Side-chain replacements in an antibody Fv against a bacterial VOC domain-containing protein

The target was a bacterial VOC domain-containing protein: MRMKLRNVLIVVKDIEKSKQFYHDLFGLDMVLDNDGNMILTEGLVLQEEKIWREFLQKEIIPENHSCELYFEERDIEAFVQKLERLYPSVKYVNRLMTHSWGQKVIRFYDLDGNLIEVGTPM

The starting antibody Fv was: VH: QITLKESGPTLVKPTQTLTLTCTFSGFSLNDPFIRVSWIRQPPGKALEWLASIHFRDKEYNNPSLKSRLTVTKDTSKNQVVLTMTNMDPVDTATYYCAREDRGFVSIFLTDIWGQGTLVTVSS VL: DIQMTQSPSSLSTSVGDRVTITCRASQDIDGNLAWYQQKPGKAPKLLIYAADTLQSGVASRFSGSGSGTDFTFTISSLQPEDVATYFCQQYQTNHHTFGQGTKLEIK

Structure prediction before any mutation:
Amino acid sequence: MRMKLRNVLIVVKDIEKSKQFYHDLFGLDMVLDNDGNMILTEGLVLQEEKIWREFLQKEIIPENHSCELYFEERDIEAFVQKLERLYPSVKYVNRLMTHSWGQKVIRFYDLDGNLIEVGTPM
Amino acid sequence: QITLKESGPTLVKPTQTLTLTCTFSGFSLNDPFIRVSWIRQPPGKALEWLASIHFRDKEYNNPSLKSRLTVTKDTSKNQVVLTMTNMDPVDTATYYCAREDRGFVSIFLTDIWGQGTLVTVSS
Amino acid sequence: DIQMTQSPSSLSTSVGDRVTITCRASQDIDGNLAWYQQKPGKAPKLLIYAADTLQSGVASRFSGSGSGTDFTFTISSLQPEDVATYFCQQYQTNHHTFGQGTKLEIK
Repeated sequence: MRMKLRNVLIVVKDIEKSKQFYHDLFGLDMVLDNDGNMILTEGLVLQEEKIWREFLQKEIIPENHSCELYFEERDIEAFVQKLERLYPSVKYVNRLMTHSWGQKVIRFYDLDGNLIEVGTPM
Repeated sequence: QITLKESGPTLVKPTQTLTLTCTFSGFSLNDPFIRVSWIRQPPGKALEWLASIHFRDKEYNNPSLKSRLTVTKDTSKNQVVLTMTNMDPVDTATYYCAREDRGFVSIFLTDIWGQGTLVTVSS
Repeated sequence: DIQMTQSPSSLSTSVGDRVTITCRASQDIDGNLAWYQQKPGKAPKLLIYAADTLQSGVASRFSGSGSGTDFTFTISSLQPEDVATYFCQQYQTNHHTFGQGTKLEIK
């Protein structure tokens, strides 16, 4: 009757680098390494692009903006300092900004063009 | 139709090496969504997973048996081979090969089993 | 590794009775649990996966429930052909582990 959202799958070129990226920035840890598919904590799944392209028979389109991953962070200024220190080549959609209602947000891509937003609690 | 069949010796002496072959049809081990596993069942006892092999030859082994197990595949013959060293009478069991299928998100479920082959280890 | 503890070890009951078997995992496996039926001299047959999802072609009298660490398998009305050993298996990790089994008999 009630469905659970079990996992969100994102496509990546290099699972090990993406594992490190999500660990460094968001503290996600590996739950299961399935050789071309990796489950992280919080239900995030990293899927190797070559396998997924062959399976779907569709091109994988980076920076397509069809979805985003949202993470909540109270000390967003400290997060931004960490992001720039560890991943200085990160590509932004917007730098840290404040909405008129007071929430602070930042948007950028992961290593493979998947959209990420980090925002303060509402 | 998906089938798996185990073949190999039914009698092995203590200390010898067991080699079992799983011959399958209806699927490919070059498919990243499929694994083949080996599972055994001693007479009257619980099933014990031994090992699995994935499309790029990655092996997953039961930690308690890891030093004794090798799983390889022969893609040209649709075969997977289990090698288990230093056999002992306690290893007497029915040995099964089985298919694992990856569901939508990453987790491999054992869905189809072979008939099994009884291997007796005795002097 | 994840230990699976199954109870009871054996059960004898009558045709038409409700049968309940439990399985407990030593740590959280979410819903990644399967139930198998094994008749004497035969290979196991998958009945239920994802804790509560009936495999295609399996009779509707079989059901499963639970999440986390505590799981239940039910036969709503026992039939003569259901005499078998039933066991659970977790597949949360690559090291798949099985319950010890429940031998089901008819009085």

The site combined a polar stretch of the target around Asp33, Asn34, Asp35 and Asn37, strands bearing Leu9, Leu32 and Glu48, and a hydrophobic helical patch of Ile51, Trp52 and Phe55. Binder residues are marked VH or VL and numbered sequentially along each chain. All structures and effects on binding were computed with a model, and none was measured. Each step was made on the best design so far, the incumbent, and compared with it.

The first replacement, VH R56N in CDR-H2, was predicted to impair binding severely. The arginine had formed salt bridges with target Asp35 and Glu48, whereas the variant could not be placed reliably on the target. Asparagine is short and neutral, so it probably lacked the reach and charge to serve both acids. The starting design remained the incumbent.

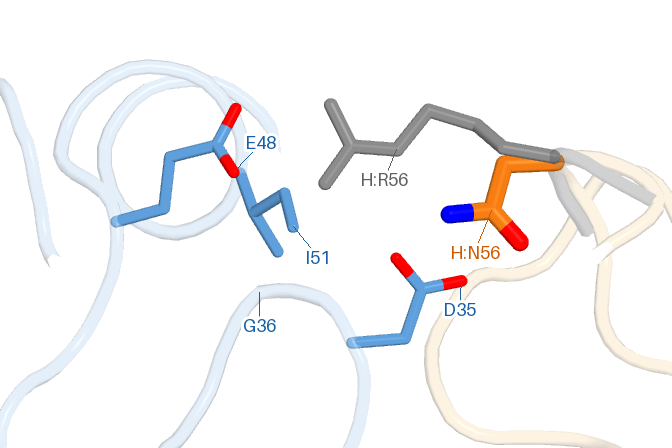
VH R56N is overlaid on the earlier pose near target Asp35 and Glu48, with the old side chain gray, the new one orange and target residues blue. In every panel, a dashed line is a polar contact in that particular model; the text counts only contacts that most of the models share.

The calculation disfavored VH F33G, in CDR-H1. The phenylalanine had rested against target Ile51, Trp52 and Phe55. No dependable pose emerged with glycine, but removing the ring presumably left this hydrophobic patch uncovered and may have loosened the loop.

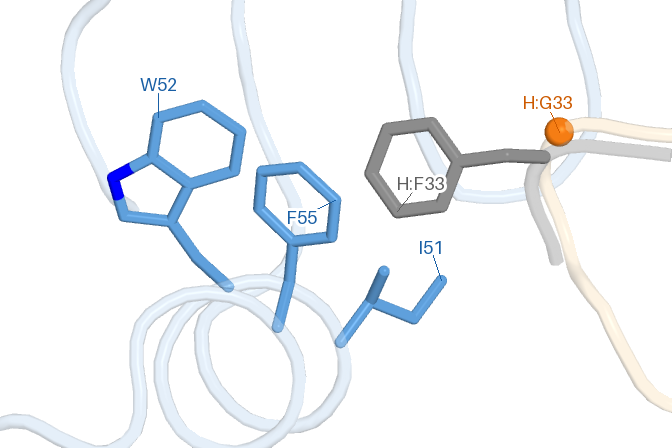
VH F33G is shown beside target Ile51, Trp52 and Phe55.

With VH I107P in CDR-H3, predicted affinity increased. Isoleucine had lain against target Ile39, while proline met Leu32. Nearby, VH Arg102 gained packing with target Asn34, and VH Phe104 gained packing with target Leu9 and a backbone hydrogen bond to Asn37. Proline restricts the backbone and may have held the whole loop in a more suitable shape. This variant became the incumbent.

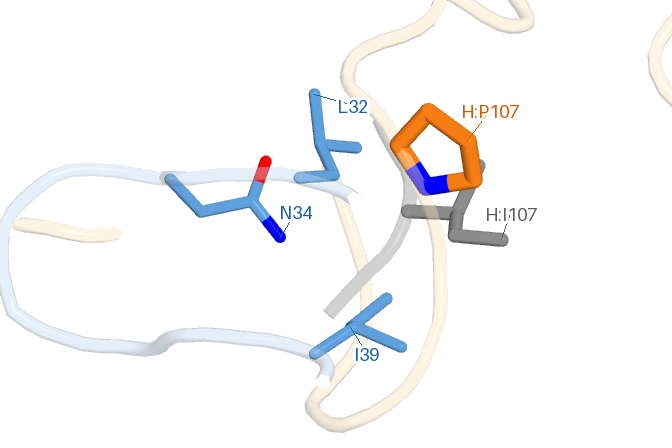
VH I107P is shown with target Leu32, Asn34 and Ile39.

Next, VH R56H was predicted to impair binding. Histidine hydrogen-bonded to target Asp35 and Glu48 and sat against Asp35, but the arginine's salt bridges were gone. Since histidine is mostly neutral, this result and the asparagine one suggested that positive charge mattered here beyond hydrogen bonding. Arginine stayed.

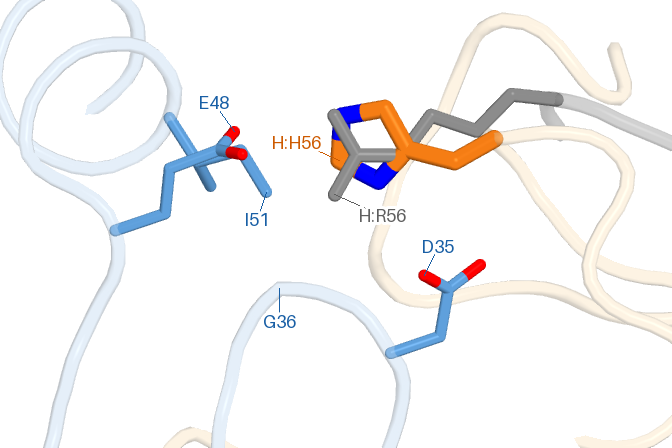
VH R56H appears near target Asp35 and Glu48.

The pair VH P107I and VH F108Y was disfavored by the calculation. The restored isoleucine gave up target Leu32 and only grazed Asn34 and Ile39, while tyrosine leaned on Asn34 as phenylalanine had. Among other shifts, VH Phe104 lost target Leu9 and VH Arg102 regained a hydrogen bond to target Gln47. Losing the proline could account for the outcome, so the tyrosine's own effect remained unknown.

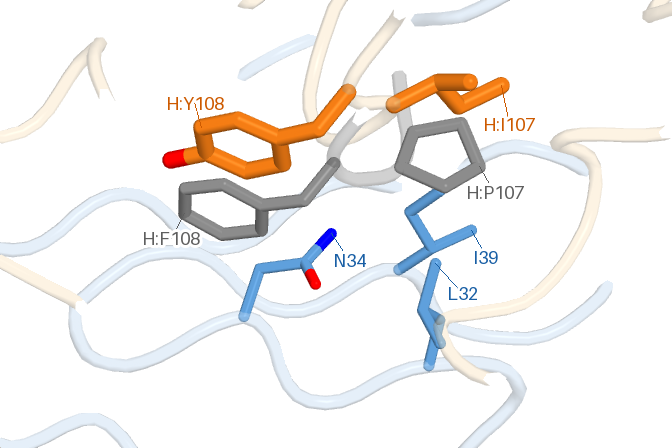
VH P107I and VH F108Y are shown with target Leu32, Asn34 and Ile39.

In CDR-L1, VL D30Y left predicted affinity about the same. The aspartate had made a salt bridge with target Arg6, and tyrosine found no lasting partner. That ion pair apparently contributed little, as can happen when water solvates the separated charges well. The incumbent kept its aspartate.

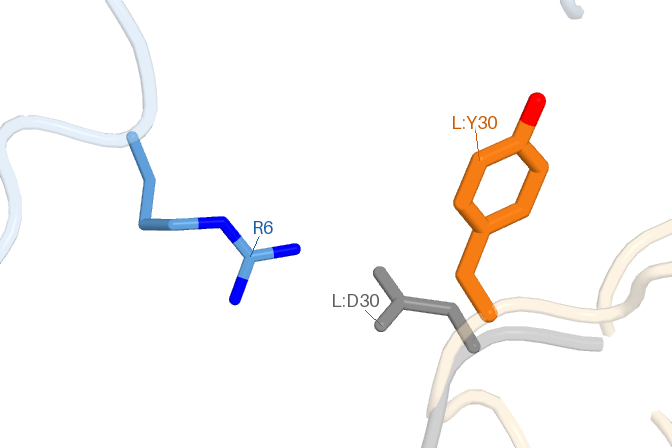
VL D30Y is shown beside target Arg6.

When VH R102L and VH F108Q were combined in CDR-H3, predicted affinity decreased. The arginine had lain along target Asn34 and Asn37, whereas leucine scarcely reached Asn34. Glutamine exchanged the phenylalanine's packing against Asn34 for a hydrogen bond. VH Arg35 also gained a hydrogen bond to that target residue, while the backbone of VH Ser106 lost one. Reduced packing was a plausible cause, though neither replacement could be blamed individually, and both were dropped.

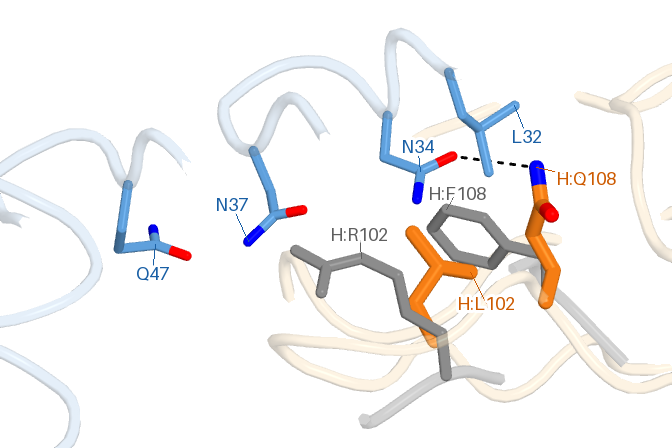
VH R102L and VH F108Q appear with target Leu32, Asn34, Asn37 and Gln47.

VH V105H, also in CDR-H3, was predicted to improve binding. Valine had contacted target Asn7 and Val45; histidine kept Asn7 and reached Leu9 instead of Val45. VH Arg102 added a hydrogen bond to target Asn37. A flat ring with polar edges may have suited a surface where an amide neighbors a leucine. The histidine was carried forward.

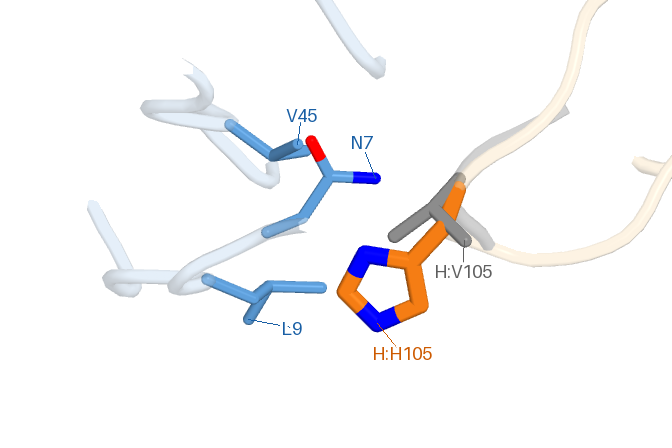
VH V105H is shown among target Asn7, Leu9 and Val45.

The calculation disfavored VH P107L. Leucine still lay against target Leu32, but VH His105 lost its packing with target Asn7, and VL Asn94 lost its hydrogen bond to the backbone of target Asp33. Touching Leu32 thus seemed insufficient, supporting the idea that proline acted through loop shape.

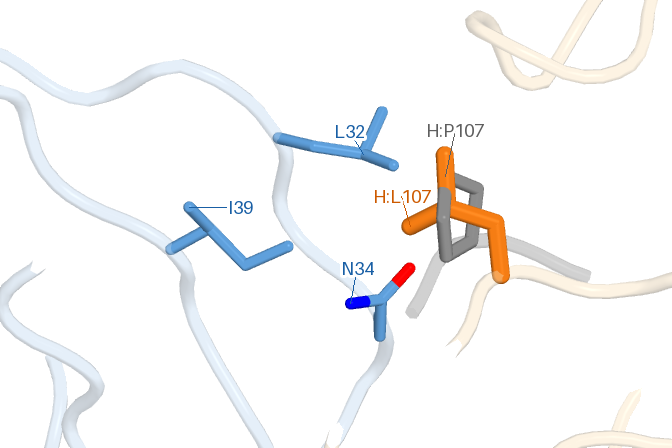
VH P107L appears beside target Leu32, Asn34 and Ile39.

Together, VH P107T and VL N94W were predicted to impair binding. Threonine preserved the contact with target Leu32. In CDR-L3, tryptophan forfeited the asparagine's hydrogen bond to the target Asp33 backbone and merely brushed Leu32. Either a freer CDR-H3 or the missing bond could have been responsible, and the incumbent stood.

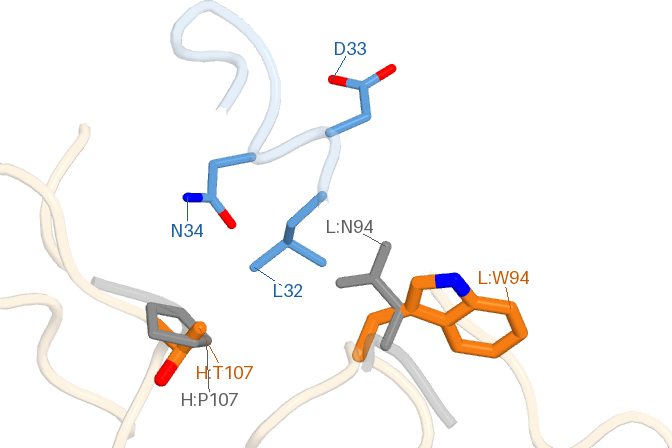
VH P107T and VL N94W are shown with target Leu32, Asp33 and Asn34.

The calculation was essentially indifferent to VH F55H with VH Y60T, both in CDR-H2. In the incumbent, the phenylalanine had only skimmed target Asp35 and Ile51, and the tyrosine Asp33 through Asp35. Neither new side chain held a contact. Elsewhere, VH His105 gained a hydrogen bond to target Asn7, and VH Arg102 switched its bond from target Asn37 to the Asn34 backbone. Such light aromatic contacts seemed dispensable, but the pair was not adopted.

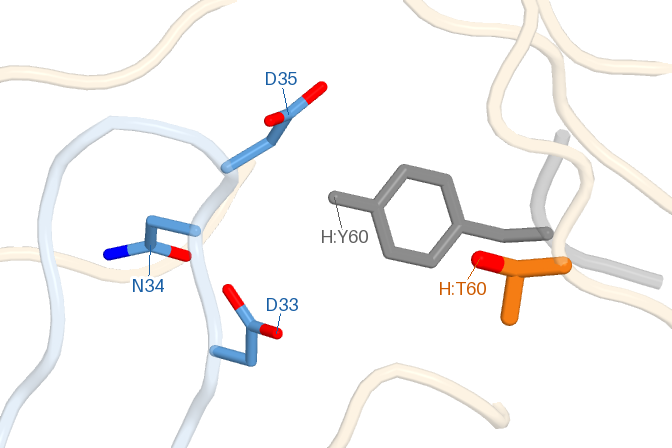
VH Y60T is shown near target Asp33, Asn34 and Asp35.

After VL Q92N in CDR-L3, predicted affinity hardly moved. Glutamine had made glancing contact with target Val31 and Leu32, and the shorter amide did so with Leu32 alone, so there was probably little to lose. The incumbent was unchanged.

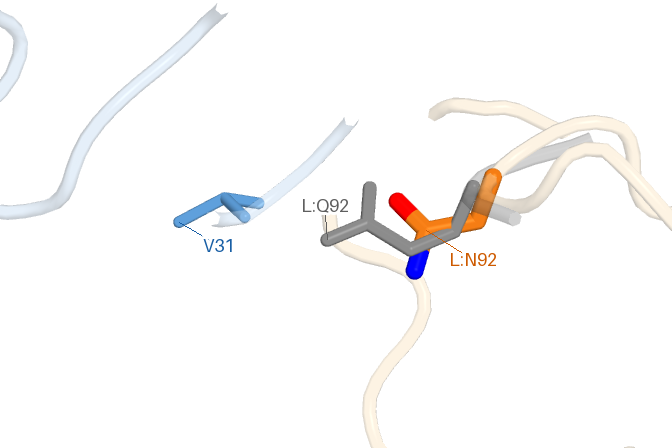
VL Q92N appears next to target Val31.

The step combining VH S106T and VL Q92S was favored by the calculation. The VH serine had been in marginal contact with target Asn34 and Ile39, and threonine grazed only Asn34. The new VL serine kept just a faint contact with target Leu32. VH His105 gained a hydrogen bond to target Asn7, but that bond had also appeared in a neutral step, so the contacts did not clearly explain the gain. Both replacements entered the incumbent, their separate effects unresolved.

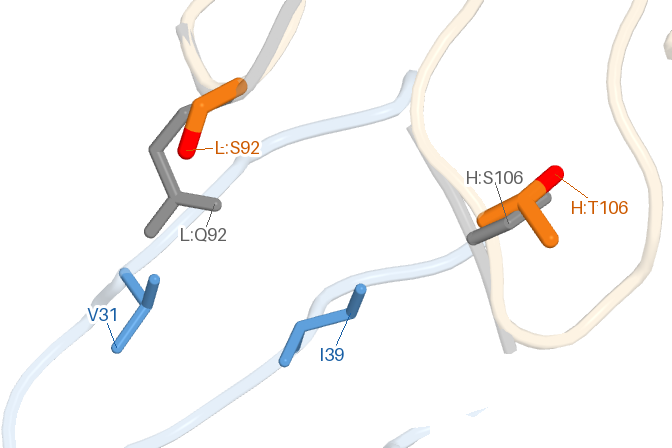
VH S106T and VL Q92S are shown with target Val31 and Ile39.

VH H54N, in CDR-H2, increased predicted affinity. Like histidine, asparagine hydrogen-bonded to target Asp35 and nestled against it. The differences lay around it: VH Arg35 gained a salt bridge to target Asp35 and a hydrogen bond to the Asp33 backbone, and VH Phe33 gained packing with target Ile51. Meanwhile, target Asp35 lost its salt bridge with VH Arg56 and its packing with VH Lys58. The smaller side chain may have let the surrounding charges pair more comfortably, and it was kept.

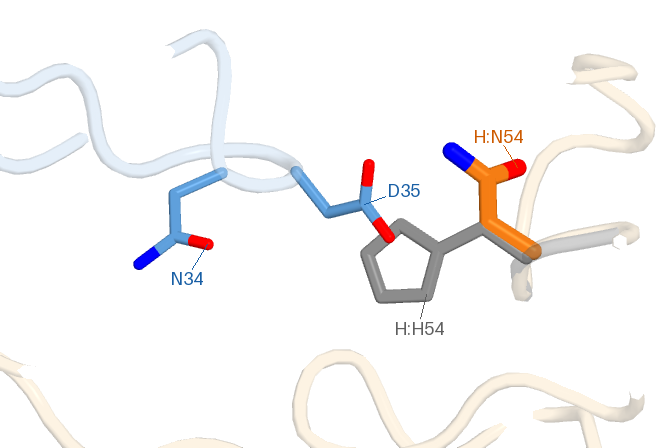
VH H54N is shown beside target Asn34 and Asp35.

With VH H105T, predicted affinity decreased sharply. Threonine retained the hydrogen bond and packing with target Asn7 but, like valine before it, contacted Val45 rather than Leu9. The contacts just gained by VH Phe33 and VH Arg35 disappeared, and VH Arg56 again paired with target Asp35. Of the residues tried here, only histidine reached Leu9, which may explain its advantage, although the wider rearrangement could also have contributed.

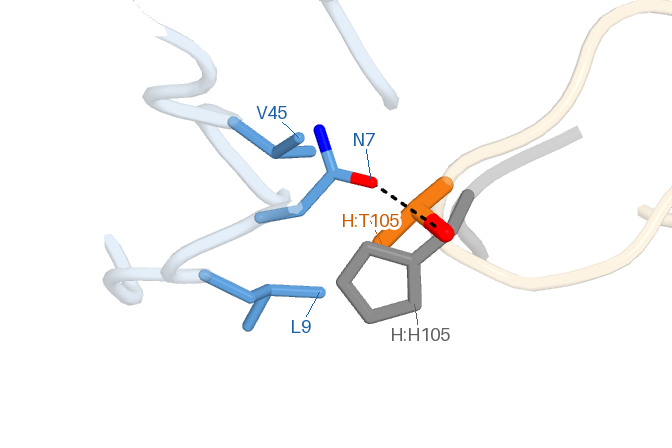
VH H105T appears among target Asn7, Leu9 and Val45.

The best design carried VH H54N, V105H, S106T and I107P with VL Q92S, and the calculation favored it strongly over the start: VH: QITLKESGPTLVKPTQTLTLTCTFSGFSLNDPFIRVSWIRQPPGKALEWLASINFRDKEYNNPSLKSRLTVTKDTSKNQVVLTMTNMDPVDTATYYCAREDRGFHTPFLTDIWGQGTLVTVSS VL: DIQMTQSPSSLSTSVGDRVTITCRASQDIDGNLAWYQQKPGKAPKLLIYAADTLQSGVASRFSGSGSGTDFTFTISSLQPEDVATYFCQQYSTNHHTFGQGTKLEIK

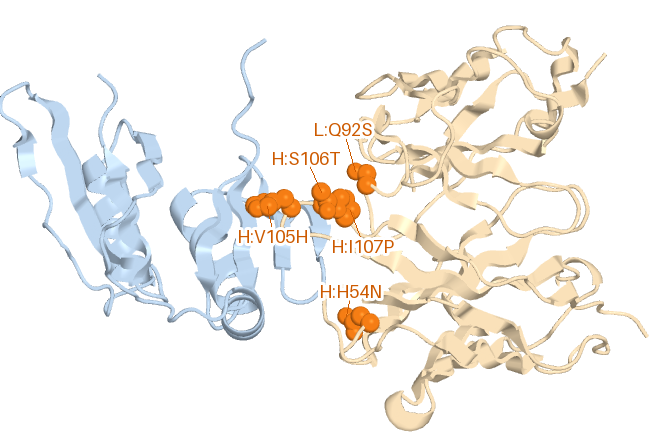
The whole final complex is shown with the target pale blue, the binder pale orange and side chains that differ from the start as orange spheres.

Overall, the predictions favored an interface carried mainly by VH. Facing the acidic target residues Asp33, Asp35 and Glu48, they favored positive charge at VH Arg56 and a compact hydrogen-bonding residue at VH Asn54; VH Arg35 and VH Lys58 added salt bridges but were never varied. The target's hydrophobic helix was best served by aromatic cover from VH Phe33, joined in the final model by the untested VH Phe104. In CDR-H3, the preferences were VH His105 against target Asn7 and Leu9, and rigid VH Pro107 beside target Leu32. Support for the large VH Arg102 and VH Phe108 around target Asn34, and for VH Thr106 with VL Ser92, came only from paired replacements.

The predictions argued against neutral residues at VH 56, glycine at VH 33, short branched side chains at VH 105 and giving up proline at VH 107. They tolerated the replacements tried at VL 30 and, jointly, at VH 55 and VH 60, so a visible contact, even a salt bridge, was not always an important one.